Editing a nanobody against a STAS domain protein

A phenylalanine on a helix is the landmark of this site on a STAS domain-containing protein from Planctomycetia. Around it lie other helical residues and loops bearing further aromatic rings. The binder is a nanobody. Every structure and outcome here is computed, not measured, with each effect drawn from a comparison of predicted interfaces.

Target: MTSEDRNSGRPAVTVLRPGEQFASLFENDLDAAGLSVDYVRTLEPPRLVLDLVHVRFIGSAFLGRCVLLQKTLRARGGELRLSGLNSFGSTALSIAGLDQVIPVFATCEQAVASLG

Starting nanobody: QVQLVESGGGLVQAGGSLRLSCAASRSISGLISIGWYRQAPGKQRELVAYIFNDGTTYYADSVKGRFTIARDNAKNTAYLQMNSLKPEDTAVYYCNAIFIGGAGKDLWGQGTQVTVSS

Here is the predicted structure of the unmutated complex.
């Protein structure tokens, strides 16, 4: 019945896709790219896919922000998913062990489906 | 408080070589990778090279085959060997480390100038 905005007027999953201007996500880029606790706290339902298809490079601040966003969503019974990481980002997350606690998918469609 | 200290920049003629160093003031807990970005006046900052904790390396297309990144774990130091330098390589080079923790901050070196003259 409900898939997107037809039945309730709300999506079952929110997708945040930082634009091409956010090819690098360091600490000064995160809020401007929409990766904010305040924004995530407003989501209803609290399910977010962060689609990183335009992101080429990430830093330590991004990794920490992902953990914080996940905790914020889970406190409201929700979840975070990541998609679209390139090999640099995937390697960084794997070495950090973050792919063990935040599910990562090749495509946004797969990440959305994981929350269905 | 860990600091990244950079050295090895300077002026060199086209076709020459330089070696940049990035030394952590002490061992970095949770280190994932160390590498360099560079930024020329009026241009976007671009990634140059990274070496990950597992030995995996990444190079920007513009420097592949000319630059080599390596790490000396005993000295907490990364090195960027830059061969066959071109005027287009002229930039300030910034060392960056990626690590777990750090209170939501990125860790950058102070920057070192590389100038390649014709």
């Amino acid at each position: 019945m409900t898939s997107e905005d037809r039945n309730s007027g709300r999506p079952a999953v929110t997708v945040l896709r930082p634009g091409e201007q956010f090819a690098s996500l360091f600490e000064n880029d995160l809020d401007a790219a929409g990766l904010s606790v305040d924004y995530v706290r407003t989501l209803e339902p609290p399910r977010l896919v962060l689609d990183l298809v335009h992101v080429r490079f990430i830093g330590s601040a991004f990794l920490g922000r992902c953990v914080l966003l996940q905790k914020t969503l889970r406190a409201r019974g929700g979840e975070l998913r990541l998609s679209g990481l390139n090999s640099f980002g995937s390697t960084a997350l794997s070495i950090a062990g973050l792919d063990q606690v935040i599910p990562v998918f090749a495509t946004c469609e797969q990440a959305v489906a994981s929350l269905g | 408080q860990v600091q990244l200290v950079e050295s090895g920049g300077g002026l060199v003629q086209a076709g020459g070589s330089l070696r940049l160093s990035c030394a952590a003031s002490r061992s970095i807990s949770g280190l994932i990778s160390i590498g360099w970005y560079r930024q020329a006046p009026g241009k976007q900052r671009e990634l140059v090279a990274y070496i990950f904790n597992d030995g995996t390396t990444y190079y920007a297309d513009s420097v592949k085959g000319r630059f080599t990144i390596a790490r000396d774990n005993a000295k907490n130091t990364a090195y960027l060997q830059m061969n066959s330098l071109k005027p287009e390589d002229t930039a300030v080079y910034y060392c960056n480390a990626i690590f777990i923790g750090g209170a939501g901050k990125d860790l950058w070196g102070q920057g070192t100038q590389v100038t390649v003259s014709s």

Numbering is sequential along each chain, not by an antibody scheme, making the target's landmark Phe88. All edits are to the binder. Each design is built on and compared with the current lead, initially the starting nanobody.

Problem 1. What follows from Tyr50Asp in CDR2 with Phe99Asp and Asp106Glu in CDR3?

Solution. Predicted binding is greatly reduced, and the binder cannot be placed reliably. In the lead, Tyr50 rests on the target's Phe88, Phe99 meets target Ser60, and Asp106 hydrogen bonds to the backbone of target Glu27, Ser60 and Ala61. Trading rings for charges and lengthening the aspartate could each be costly.

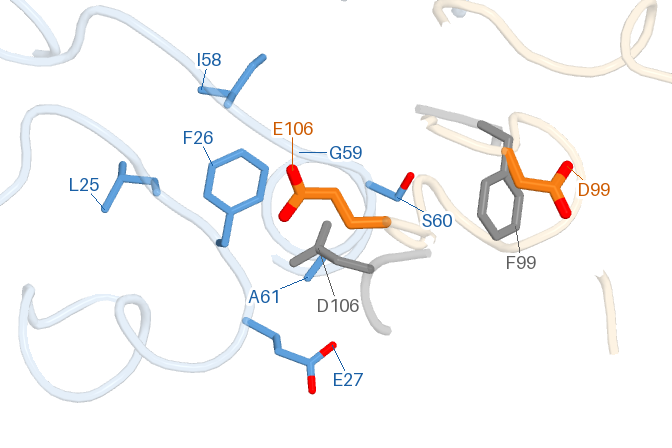
Asp106Glu and Phe99Asp laid onto the lead's pose near target Glu27, Ser60 and Ala61, with old side chains gray, new ones orange and target residues blue. Only one of the repeated predictions is pictured each time, with dashes for its possible hydrogen bonds; the text follows the consensus of the predictions, so the two can differ.

Problem 2. How do Asn96Arg, Lys105His and Asp106Glu, all in CDR3, fare together?

Solution. The calculation strongly disfavors them and finds no dependable pose. Asn96 only grazes the target's Phe26, while Lys105 forms a salt bridge with target Glu27. The recurrence of Asp106Glu makes its extra methylene a suspect, though it is never tested alone.

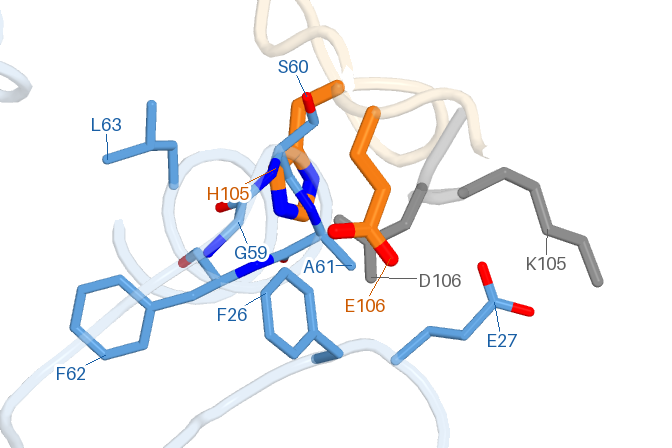
Asp106Glu and Lys105His overlaid on the lead's pose near target Phe26, Glu27 and Ser60.

Problem 3. What does Tyr58Leu do in CDR2?

Solution. It gives a poorer predicted binder. Both residues touch the target's Phe88, so the contact partners do not explain the difference. A flat ring may cover that phenylalanine better than a branched chain.

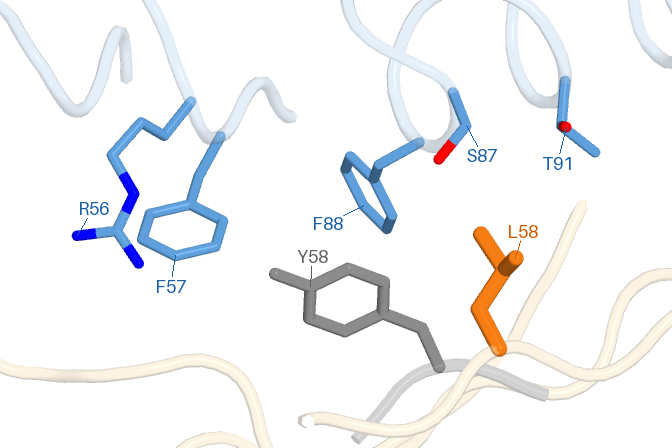
Tyr58Leu beside target Ser87, Phe88 and Thr91.

Problem 4. What is the effect of Lys105Gly in CDR3?

Solution. Predicted binding is improved, and this design becomes the current lead. The salt bridge to the target's Glu27 disappears, and glycine hardly reaches the target. Elsewhere, binder Tyr37 gains a hydrogen bond to target Ser24, binder Arg45 meets target Phe26, and binder Tyr50 reaches target Phe57. Removing the long side chain may let the binder settle more closely.

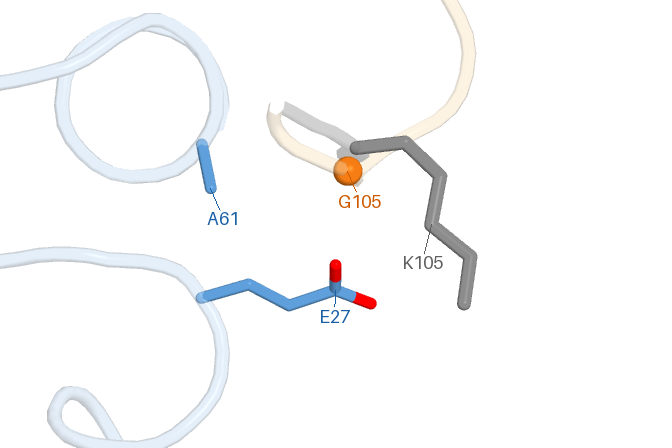
Lys105Gly near target Glu27 and Ala61.

Problem 5. How does Phe52Tyr in CDR2 combine with Asn96Arg and Phe99Leu in CDR3?

Solution. The design badly underperforms in silico, with its position left uncertain. The lead's Phe52 nestles among the target's Phe88, Thr91, Ala92 and Ile95, a largely nonpolar patch that may not welcome a hydroxyl. Arginine also adds bulk near target Phe57, and leucine removes a ring beside target Ser60.

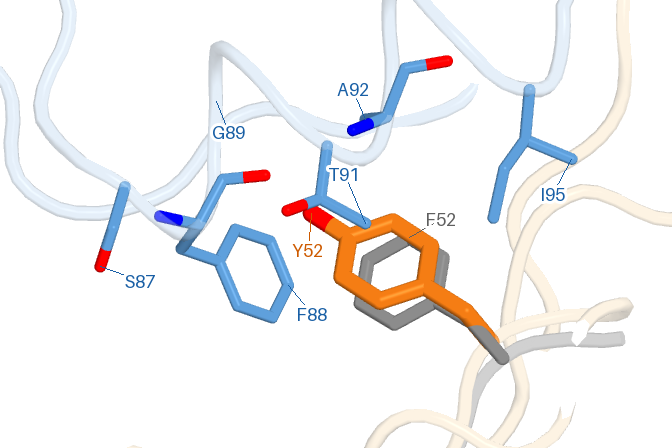
Phe52Tyr superimposed on the lead's pose among target Phe88, Thr91, Ala92 and Ile95.

Problem 6. What does Phe52Tyr do alone?

Solution. It is predicted to destabilize the complex severely. Tyrosine hydrogen bonds to the backbone of the target's Phe88 but stops packing against that residue and Ala92. The contacts gained with Lys105Gly also vanish. Making room for the hydroxyl seems to shift the binder, costing more than the new bond returns.

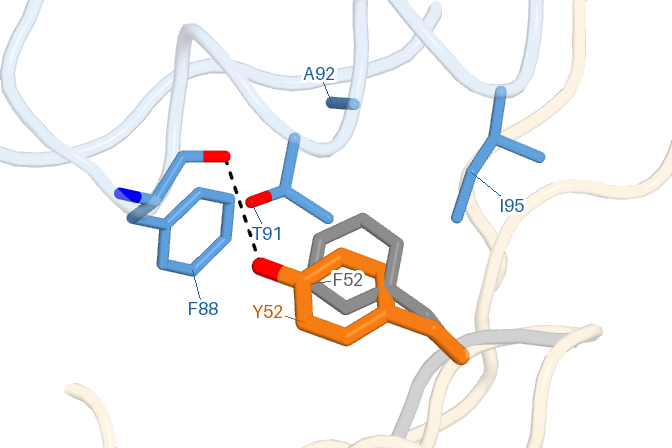
Phe52Tyr with target Phe88, Thr91, Ala92 and Ile95.

Problem 7. What comes of Phe52Trp and Tyr58Trp in CDR2 with Phe99Val in CDR3?

Solution. The result is a much poorer predicted binder. Trp52 keeps the same neighbours, but Trp58 touches only the target's Phe88, whereas the lead's Tyr58 also contacts and hydrogen bonds to target Ser87 and Thr91. Val99 keeps only its backbone bond to target Ser60, and binder Ile98 loses target Phe57. The larger rings may fit poorly, but no edit is isolated.

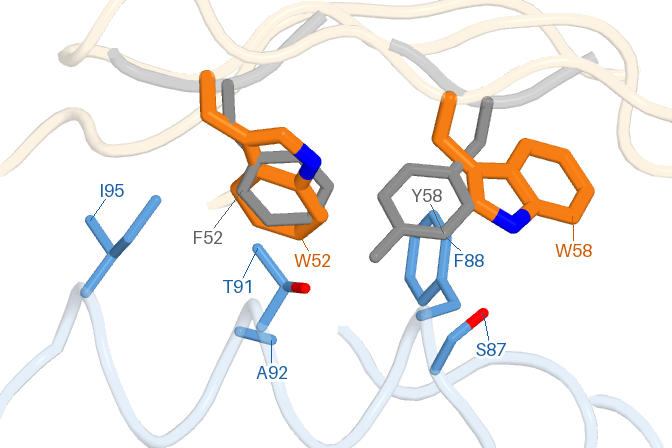
Phe52Trp and Tyr58Trp along target Ser87, Phe88, Thr91 and Ile95.

Problem 8. How do Asp54Ile in CDR2 and Gly105Lys and Asp106Tyr in CDR3 perform?

Solution. Predicted binding falls steeply, and no trustworthy pose emerges. Isoleucine looks a reasonable partner for the target's Ile95, which Asp54 touches. However, the design restores the less favored lysine and puts a bulky ring where Asp106 bonds to the target's backbone, either of which could mask a benefit.

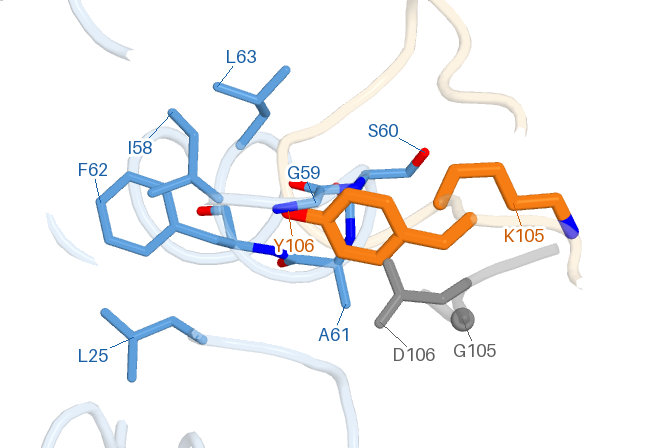
Asp106Tyr and Gly105Lys laid onto the lead's pose near target Gly59, Ser60 and Ala61.

Problem 9. What happens with Tyr50Arg in CDR2?

Solution. This edit is heavily disfavored by the calculation. Tyrosine spans the target's Phe57 and Phe88, while arginine reaches only Phe88. Binder Tyr37, Arg45 and Tyr58 lose contacts too. A rigid ring probably fills the space between two phenylalanines better than a flexible, charged chain.

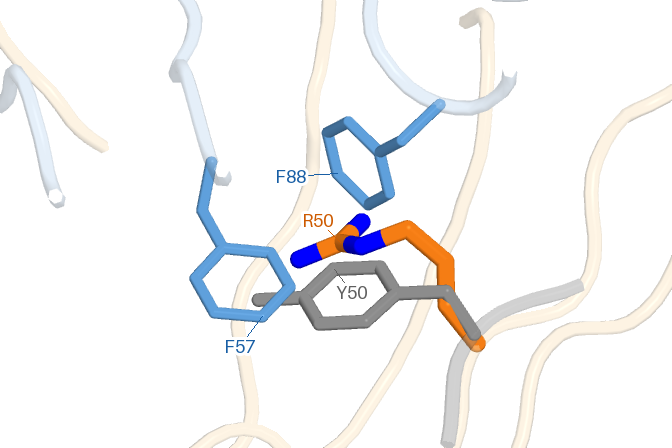
Tyr50Arg with target Phe57 and Phe88.

Problem 10. What results from Ile32Val in CDR1, Phe52Met in CDR2 and Gly105Asp in CDR3?

Solution. Predicted binding is sharply reduced, leaving no clear pose. Valine shortens a side chain lying against the target's Ile95 and Ala96, methionine replaces the ring beside target Phe88, and aspartate brings negative charge near target Glu27. Any of these might be responsible.

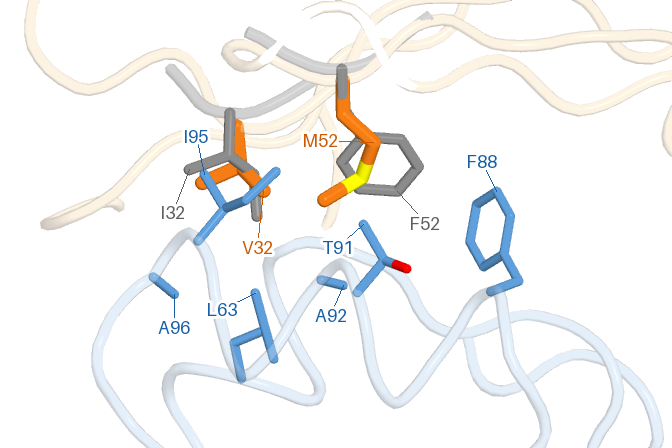
Phe52Met and Ile32Val overlaid on the lead's pose near target Phe88, Ala92, Ile95 and Ala96.

Problem 11. How do Asn53Leu and Tyr58Phe in CDR2 fare with Gly105Ser in CDR3?

Solution. The design outperforms the current lead in silico and replaces it, carrying all three edits forward. Phe58 gives up tyrosine's hydrogen bonds yet still lies against the target's Ser87, Phe88 and Thr91, suggesting that the ring matters more than the hydroxyl. Leu53 and Ser105, like their predecessors, only brush the target. The contacts do not reveal which edit brings the gain.

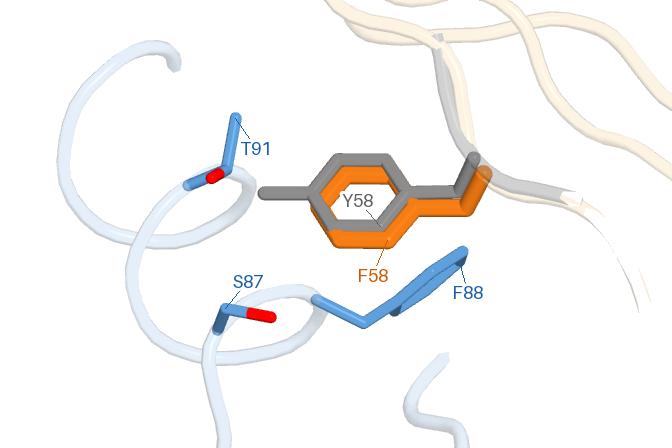
Tyr58Phe against target Ser87, Phe88 and Thr91.

Problem 12. What do Asp54Asn and Thr56Val in CDR2 do alongside Asp106Thr in CDR3?

Solution. They are predicted to destabilize the complex markedly. Asn54 still meets the target's Ile95, and Val56 loses only a faint touch on target Thr91. Thr106, however, makes none of the aspartate's hydrogen bonds to target Glu27, Ser60 and Ala61, the likeliest cause. Binder Tyr37 also parts from target Ser24, and binder Phe58 from target Thr91.

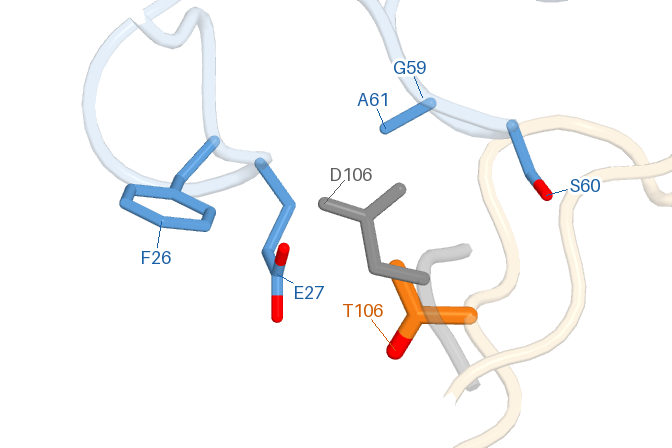
Asp106Thr near target Glu27, Ser60 and Ala61.

Problem 13. What is the effect of Leu53Ile in CDR2?

Solution. Predicted binding is essentially unchanged, so leucine stays. Isoleucine makes fuller contact with the target's Ile95 to no evident benefit, suggesting that this peripheral position accepts either shape.

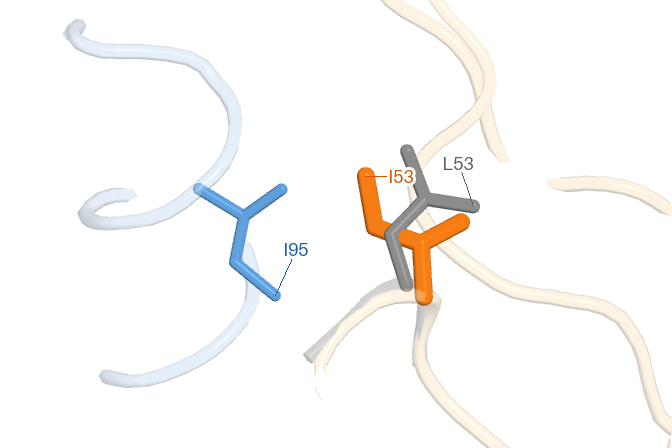
Leu53Ile beside target Ile95.

Problem 14. How does Tyr50Pro in CDR2 combine with Phe99Gln and Gly104Ser in CDR3?

Solution. This is a far poorer predicted binder. Pro50 loses the target's Phe57, Gln99 keeps only its backbone bond to target Ser60, and Ser104 remains marginal. Binder Ile98 trades target Phe57 for Leu63, and binder Tyr37 leaves target Ser24. New contacts, including a backbone bond from binder Ala103 to target Ser60, apparently cannot offset the loss of two rings and their packing.

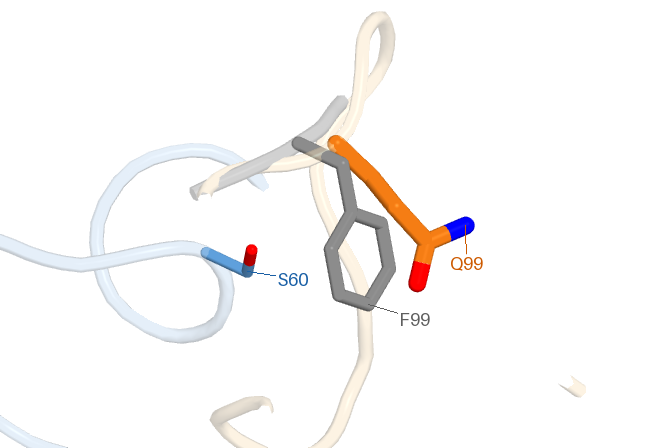
Phe99Gln beside target Ser60.

Problem 15. What follows from Asp54Val in CDR2 with Phe99Leu and Asp106Trp in CDR3?

Solution. The calculation strongly disfavors the set and cannot settle on a pose. Valine alters the contact with the target's Ile95, and leucine that with target Ser60. Tryptophan is the main suspect, since its large ring cannot accept the hydrogen bonds that Asp106 does.

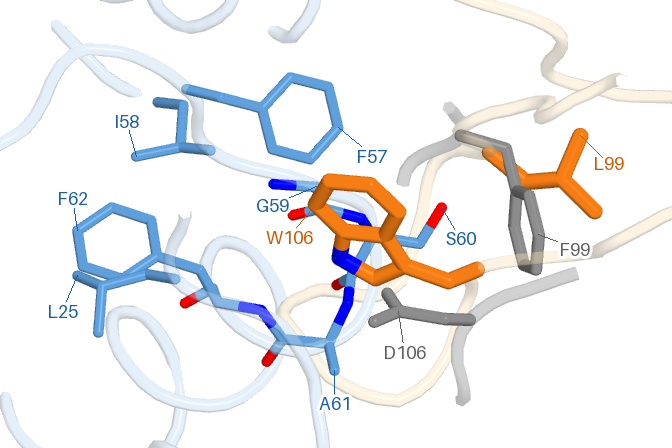
Asp106Trp and Phe99Leu superimposed on the lead's pose near target Phe57, Ser60 and Ala61.

Problem 16. What does Asp106Lys do alone in CDR3?

Solution. Predicted binding is drastically reduced, with no reliable pose. Lysine might seem attractive, because Asp106 lies near the like-charged Glu27 of the target. But target Ser60 and Ala61 begin a helix, where exposed backbone NH groups suit a carboxylate and lysine cannot accept their bonds. A need for a short, precisely placed acid would fit every replacement tried here, including glutamate.

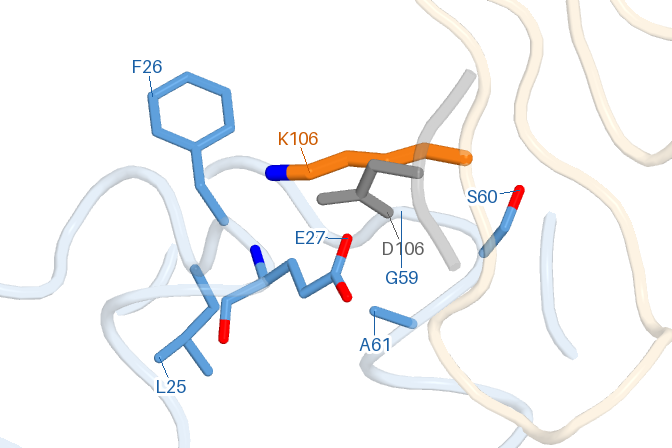
Asp106Lys laid onto the lead's pose near target Glu27, Ser60 and Ala61.

Problem 17. How does Ile98Pro in CDR3 fare?

Solution. It underperforms severely in silico, and its placement is doubtful. Ile98 fits against the target's Phe57, Gly59 and Phe88, while its neighbours Ala97 and Phe99 bond through their backbones to target Ser60. Proline probably both removes packing and distorts this stretch.

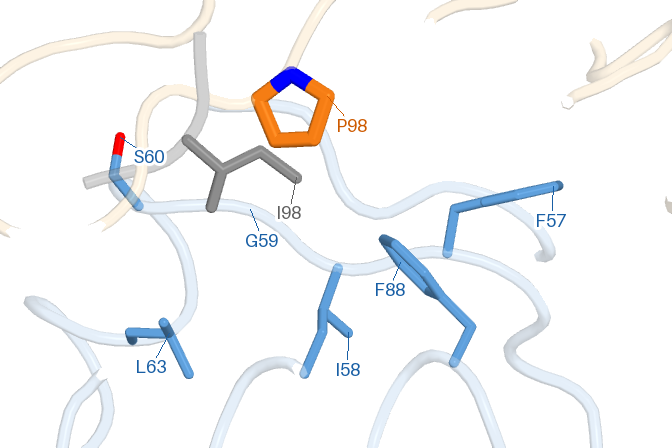
Ile98Pro among target Phe57, Gly59, Ser60 and Phe88.

Problem 18. What happens with Phe58Thr in CDR2?

Solution. The edit is predicted to destabilize the complex greatly. The ring covers the target's Ser87, Phe88 and Thr91, whereas threonine scarcely reaches Phe88. Binder Tyr37 also loses target Ser24, and binder Tyr50 loses target Phe57. Taken with the leucine and tryptophan designs, this suggests that a six-membered aromatic ring fits best.

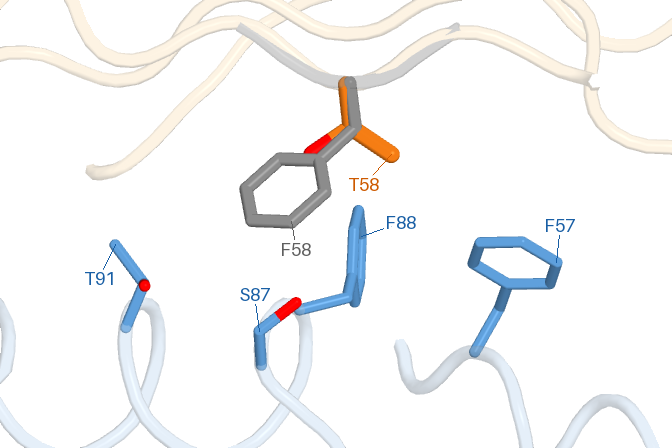
Phe58Thr near target Ser87, Phe88 and Thr91.

Problem 19. What is the effect of Ile32Asn in CDR1?

Solution. Predicted binding is much reduced. Isoleucine lies against the target's Ala92, Ile95 and Ala96. Asparagine hydrogen bonds to the Ala92 backbone but packs only against Ile95. Binder Asp106 gains target Phe26, while binder Tyr37 and Tyr50 lose target Ser24 and Phe57, respectively. A polar bond again seems a poor exchange for nonpolar fit on this helix.

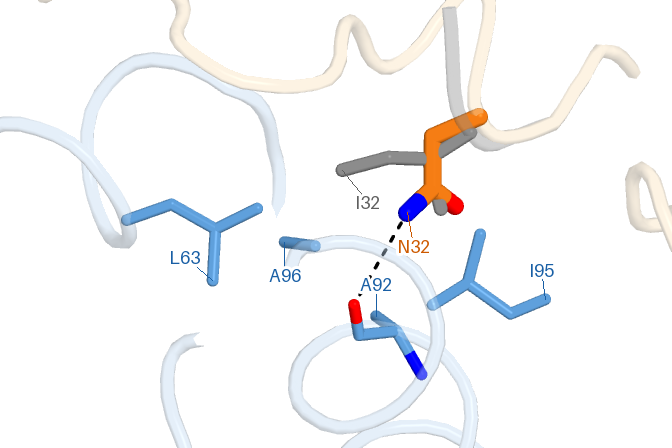
Ile32Asn beside target Ala92, Ile95 and Ala96.

The best design overall is that of Problem 11. It differs from the start by Asn53Leu, Tyr58Phe and Lys105Ser, and is a far better predicted binder with a confidently modelled interface.

Final nanobody: QVQLVESGGGLVQAGGSLRLSCAASRSISGLISIGWYRQAPGKQRELVAYIFLDGTTFYADSVKGRFTIARDNAKNTAYLQMNSLKPEDTAVYYCNAIFIGGAGSDLWGQGTQVTVSS

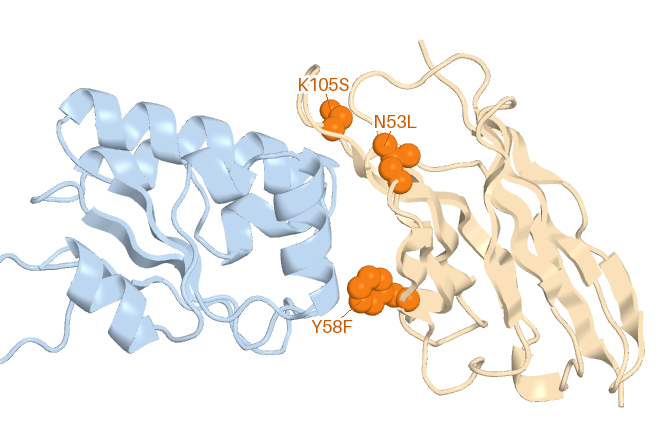
The whole final complex, with the target pale blue, the binder pale orange and side chains that differ from the start shown as orange spheres.

Against this target, the predictions favor nonpolar side chains fitted closely around its Phe57, its Phe88 and the helix face running to Ala96. On the binder, that means isoleucine at 32 and 98, tyrosine at 50, phenylalanine at 52, and phenylalanine or tyrosine at 58. Framework residues Tyr37, Leu47 and Trp108, never edited, cover the target's Phe26 and Phe57.

The favored polar anchor is binder Asp106, bonded to the backbone of target Glu27, Ser60 and Ala61, with the backbones of binder Ala97 and Phe99 also holding Ser60. The Phe99 ring is retained, though never tested alone. Binder position 105 does best with a small neutral residue, and 53 accepts leucine or isoleucine. The predictions argue against replacing Asp106, placing proline at 98, adding polar groups at 32 or 52, putting charge at 50, or giving up packing to gain a hydrogen bond or salt bridge.